# Minibinder variants against the RecR Toprim domain

The target is the Toprim domain of recombination protein RecR from Moorella thermoacetica.

Target sequence: SCICVVEEARDIIALEKTRQYRGLYHVLQGAISPVDGIGPEQLRVKELLARLHDGKVKEVILATNADVEGESTALYLDKLLKTLGVKVTRLAYGLP

Starting binder: SRRDRRRLRRLLALFAAYYIDAWAAMDNEDIETWERTLRKLHRLYAALQEYYRKVRDRELKRMARRVLRAVRNFIRKAERALREFKRRRARRQ

Modelled complex:
Amino acid sequence: SCICVVEEARDIIALEKTRQYRGLYHVLQGAISPVDGIGPEQLRVKELLARLHDGKVKEVILATNADVEGESTALYLDKLLKTLGVKVTRLAYGLP
Amino acid sequence: SRRDRRRLRRLLALFAAYYIDAWAAMDNEDIETWERTLRKLHRLYAALQEYYRKVRDRELKRMARRVLRAVRNFIRKAERALREFKRRRARRQ
């Protein structure tokens, strides 16, 4: 199975409209922002790891926004999750 | 000026890259990368200080000051975490 990772709950609506993905979602409730002092410990990353614990999720799709914060978040998660043997894919997510 | 905005944008891009590298190094307990990234962050801080001193645009100067504070705070956090990690590792050996 797959989990698609988004920054905010409303991103699910936008992504559903693209018809690129049908499946489970994980909402981080934010994005990494170095200038604002928002690191991964302030996002729902621990909860994501817990959902991956049983090994039933084979792929994580990173659908954070196409801005500096979203790309930073995706880069961090890519580095983190690849140590767990899960396939990590960056979705082309066209937000304004 | 346009040149001043481009330079600040580049410095911010470096901060973001080093921020992620530092977090990844901390997660992986990769001391070499952790220390190397801290050295890069210190150099970035110095470059931002120079930028802040020279820039005349009030908006850019305020942003530069905000970024300086963020970089300083992160350096202190990452250095504290490294010292604590080394202390714990020494006790286990």

All structures and outcomes here are computed, with a model's scoring of the predicted interface standing in for measurement.

1. Trp23His makes the design less likely to bind, by the model. On the binder's first helix, Trp23 lies across target Gly39, Pro40, Glu41 and Tyr76. Histidine reaches only Pro40 and Tyr76, so its smaller ring probably covers too little of this surface.

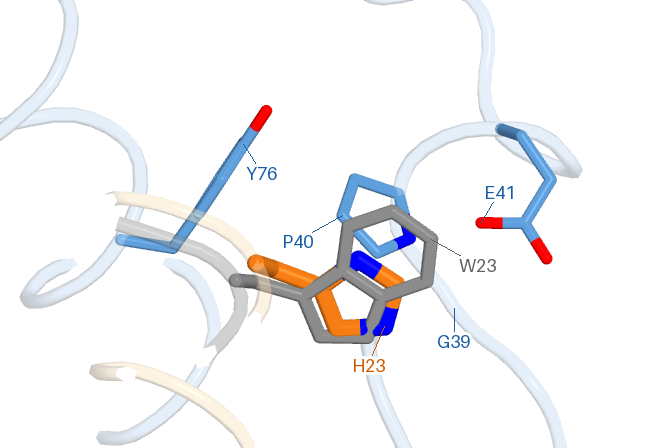
Trp23His beside target Gly39, Pro40, Glu41 and Tyr76, with the old side chain gray, the new one orange and target residues blue. Here and below, any dashes link polar atoms that lie close in one sampled model; the text follows the consensus of the predictions, so the two can differ.

2. With Ala16Leu/Trp23Gln, predicted affinity decreases sharply. Leu16, on the first helix, rests against target Pro34 and Val68, where alanine made little contact. However, Gln23 gives up target Gly39 and Glu41, and binder Tyr19 also stops packing against Gly39. Losing the indole is a plausible cause, though leucine may contribute.

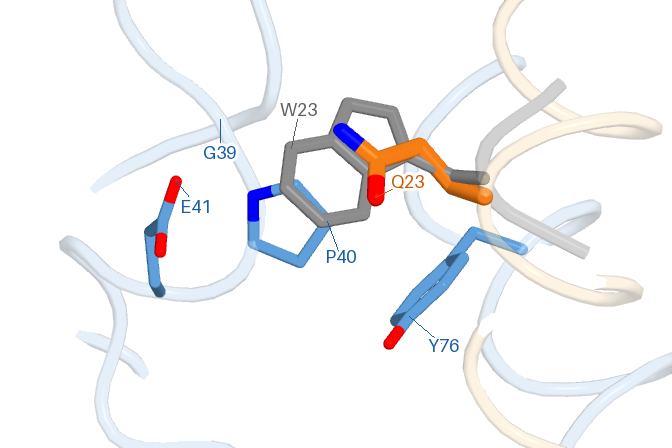
Trp23Gln with target Gly39, Pro40, Glu41 and Tyr76.

3. The Asp27Ile/Arg66Tyr mutant is inferior by the score. Binder Asp27 hydrogen-bonds to target Tyr76, which isoleucine only grazes. On the binder's third helix, Tyr66 still meets target Val35 but replaces arginine's salt bridge to target Asp36 with a hydrogen bond. The missing charge pair may be the cost, but the changes are not separated.

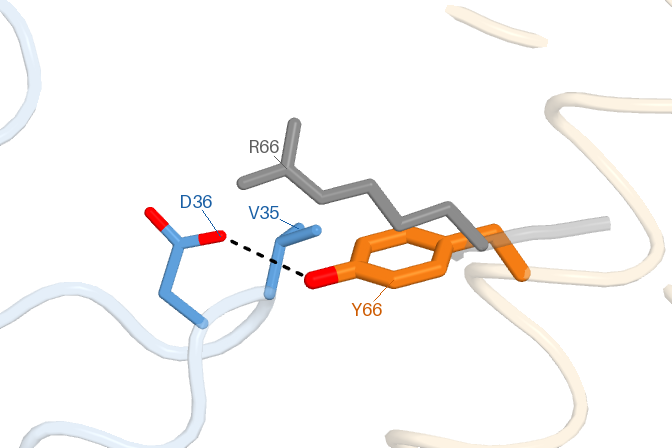
Arg66Tyr with target Val35 and Asp36.

4. Leu12Val/Asp21Pro is much less likely to bind, according to the model, which cannot place it reliably on the target. Binder Leu12 and Asp21 only brush target Val35 and Lys79, respectively, so lost contacts explain little. Proline lacks a backbone amide hydrogen and may disrupt the first helix.

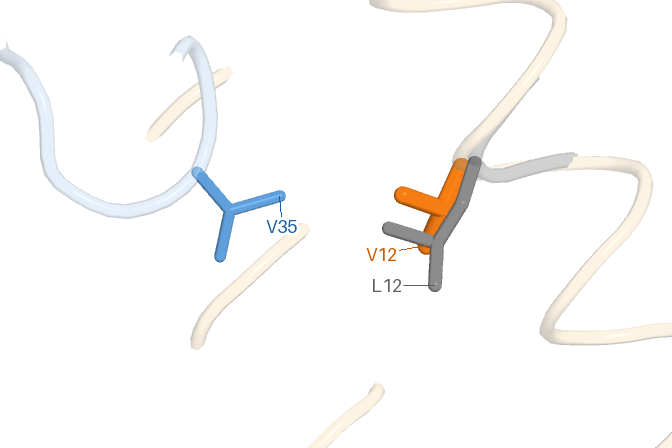
Leu12Val near target Val35.

5. Predicted affinity falls steeply for Arg66Met/Ala70Ile, and no dependable complex emerges. Both original residues sit against target Val35. Methionine cannot replace the salt bridge to target Asp36, and branched isoleucine may crowd a space that suits alanine's methyl group.

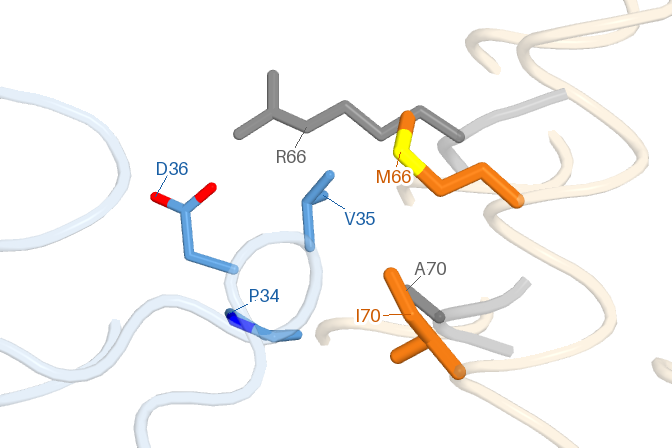
Arg66Met/Ala70Ile with target Pro34, Val35 and Asp36.

6. Lys77Arg leaves predicted affinity essentially unchanged. Either side chain reaches from the third helix to form a salt bridge with target Glu41, so the two positive groups appear interchangeable here. The starting design remains the current lead.

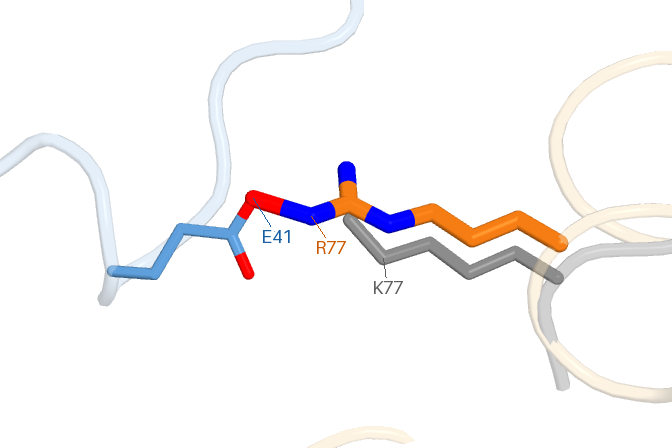
Lys77Arg with target Glu41.

7. Ile20Val is superior by the score and becomes the current lead. From the first helix, valine keeps isoleucine's contacts with the target's helical Ser72, Leu75, Tyr76 and Lys79, while losing target Ile32. The contacts alone do not explain the gain; perhaps the shorter side chain lets the helices settle together more comfortably.

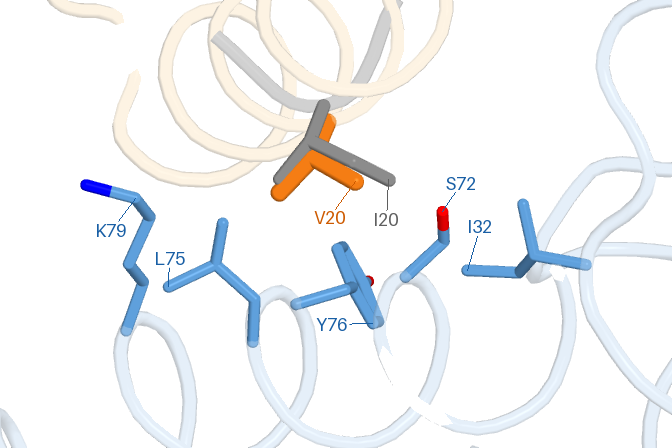
Ile20Val among target Ile32, Ser72, Leu75, Tyr76 and Lys79.

8. The model rates Arg66Gly/Ala70Phe far less likely to bind than the current lead and finds no convincing placement. Glycine removes the side chain that pairs with target Asp36 and tends to destabilize helices. Phenylalanine adds a large ring where alanine meets target Val35. Either could be responsible.

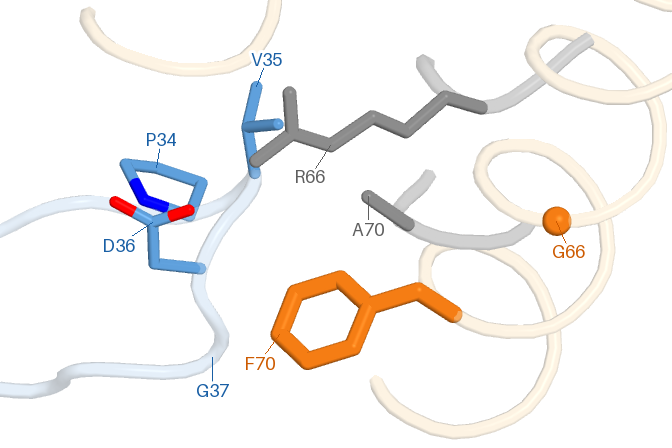
Arg66Gly/Ala70Phe with target Pro34, Val35, Asp36 and Gly37.

9. Tyr19Met/Trp23Tyr is far inferior by the score, with its binding geometry uncertain. In the current lead, Tyr19 lies against target Ile32, Pro34, Ile38 and Gly39 and hydrogen-bonds to the Ile38 backbone. Methionine has neither ring nor hydroxyl, and tyrosine at binder position 23 offers less surface than tryptophan. Two neighboring aromatic anchors are probably weakened together.

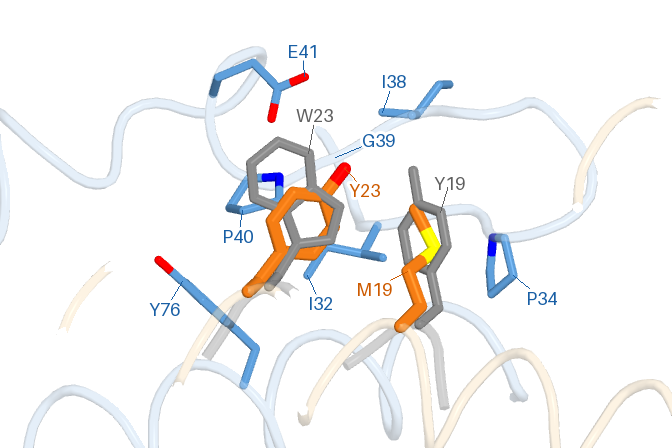
Tyr19Met/Trp23Tyr with target Ile32, Pro34, Ile38, Gly39, Pro40, Glu41 and Tyr76.

10. Arg10Glu/Phe15His increases predicted affinity, and both first-helix changes are carried forward. Binder position 10 makes no lasting target contact with either residue, while His15 meets target Pro34 and Val35 just as phenylalanine does. The contacts offer no explanation, and this mutant alone cannot assign the credit.

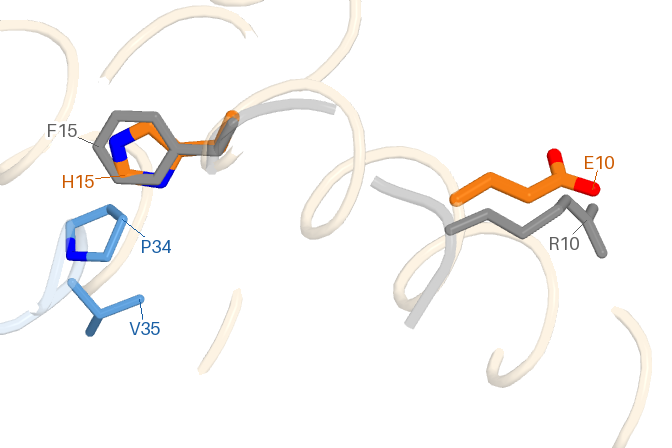
Arg10Glu/Phe15His with target Pro34 and Val35.

11. For Asp21His/Ala70Leu, the decrease in predicted affinity is large. In the current lead, Asp21 forms a salt bridge with target Lys79, which histidine merely leans against. Leu70 still touches target Val35, but binder His15 and Arg66 stop packing there, and Arg66 instead hydrogen-bonds to the Val35 backbone. Binder Asp27 also loses its packing against target Tyr76. This suggests that leucine's bulk shifts the interface, though the lost salt bridge may matter too.

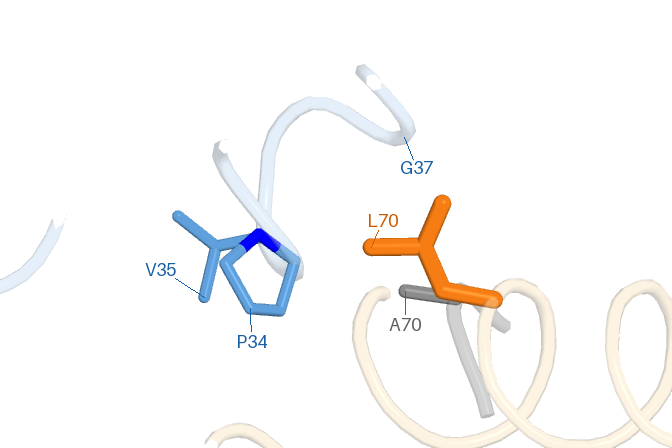
Ala70Leu with target Pro34, Val35 and Gly37.

12. His15Phe, a reversion that leaves binder Glu10 in place, is inferior by the score. Both rings contact target Pro34 and Val35, but this single change shows that the model prefers histidine in this background. A smaller, more polar ring may suit the site better, although the contacts do not reveal why.

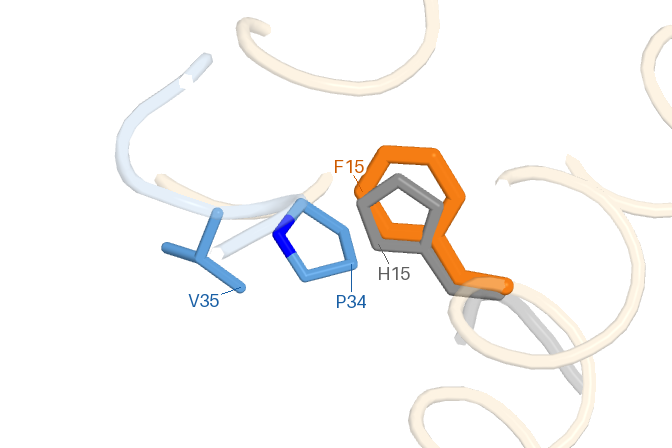
His15Phe with target Pro34 and Val35.

13. By the model, Tyr19His/Arg66Met is much less likely to bind, and its position on the target is unresolved. The current lead's Tyr19 hydrogen-bonds to the backbone of target loop residues Ile38 and Gly39, which histidine may be too short to reach. Methionine again removes the charge facing target Asp36, so the blame cannot be divided.

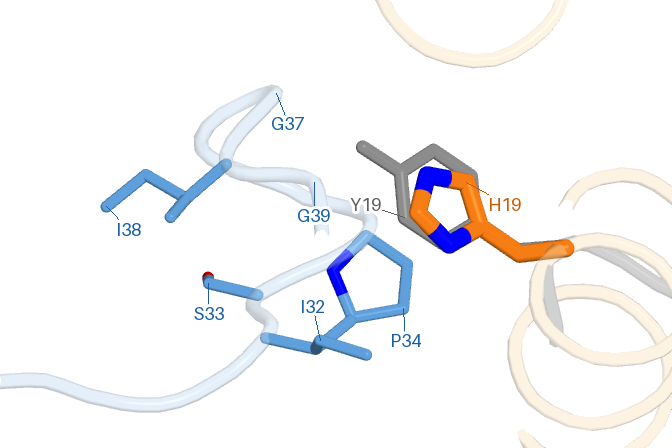
Tyr19His with target Ile32, Ser33, Pro34, Gly37, Ile38 and Gly39.

14. Asn28Asp/Arg66Trp greatly decreases predicted affinity and yields no trustworthy complex. Binder Asn28 hydrogen-bonds to the backbone of target Lys79, probably as a donor, a role aspartate cannot fill. Tryptophan puts a bulky neutral ring where arginine serves both target Val35 and Asp36. Both losses could contribute.

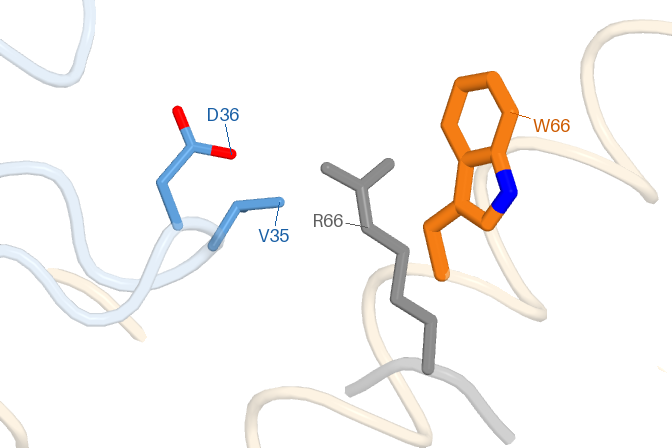
Arg66Trp with target Val35 and Asp36.

15. Asp27Ala/Arg92Asn is more likely to bind, by the model, and takes over as the current lead. Ala27 gives up the hydrogen bond to target Tyr76 and only skims that ring and target Leu80. Binder Ala24 now settles against Tyr76, while binder Tyr19 loses its contacts with target Gly39. A small neutral side chain may allow a closer fit around Tyr76. Position 92, near the binder's C terminus, makes no steady target contact, but its contribution cannot be excluded.

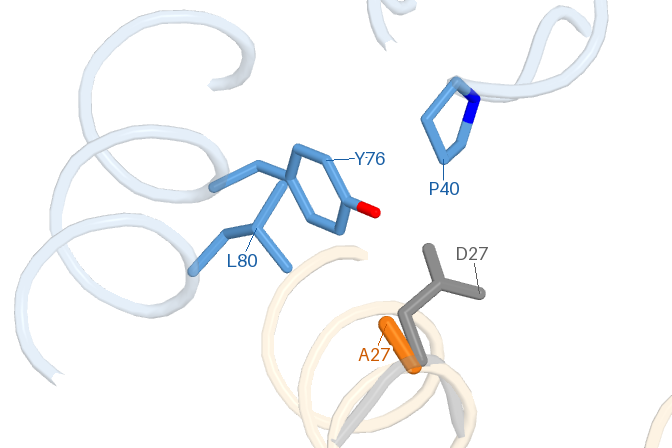
Asp27Ala with target Pro40, Tyr76 and Leu80.

16. The Asp21Trp/Trp23Val mutant is far inferior by the score, with no well-defined binding mode. Trp21 forfeits the salt bridge to target Lys79, and Val23 is presumably too small to span target Gly39, Pro40, Glu41 and Tyr76. A tryptophan two residues earlier in the helix apparently does not compensate.

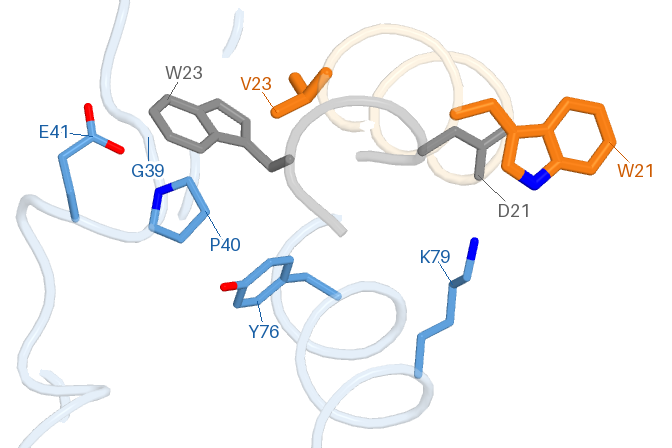
Asp21Trp/Trp23Val with target Gly39, Pro40, Glu41, Tyr76 and Lys79.

The best design overall is mutant 15, which carries Arg10Glu/Phe15His/Ile20Val/Asp27Ala/Arg92Asn. Its interface is confidently modelled, and its predicted affinity is far above that of the start.

Final binder: SRRDRRRLRELLALHAAYYVDAWAAMANEDIETWERTLRKLHRLYAALQEYYRKVRDRELKRMARRVLRAVRNFIRKAERALREFKRRRARNQ

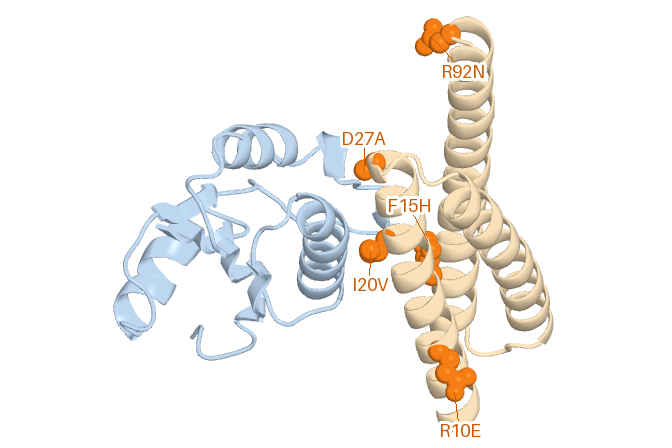
The final complex, with the target pale blue, the binder pale orange and side chains that differ from the start as orange spheres.

Against this target, the predictions favor two large aromatics on the binder's first helix: Tyr19, to cover target Ile32 and Pro34 and hydrogen-bond to the Ile38 backbone, and Trp23, to span the surface from target Gly39 to Tyr76. Around them, modest side chains do well. Single changes support binder His15 against target Pro34 and binder Val20 against the target helix bearing Tyr76. Binder Ala24 also fits against that helix, while support for Ala27 comes from a paired change.

The favored design pairs binder Asp21 with target Lys79 and binder Arg66 with target Asp36, and keeps a small Ala70 on its third helix against target Val35. The predictions argue against shrinking binder Trp23. On the less direct evidence of paired changes, they also discourage replacing the binder's Tyr19, removing its charges at 21 or 66, enlarging its Ala70, or putting proline in its first helix.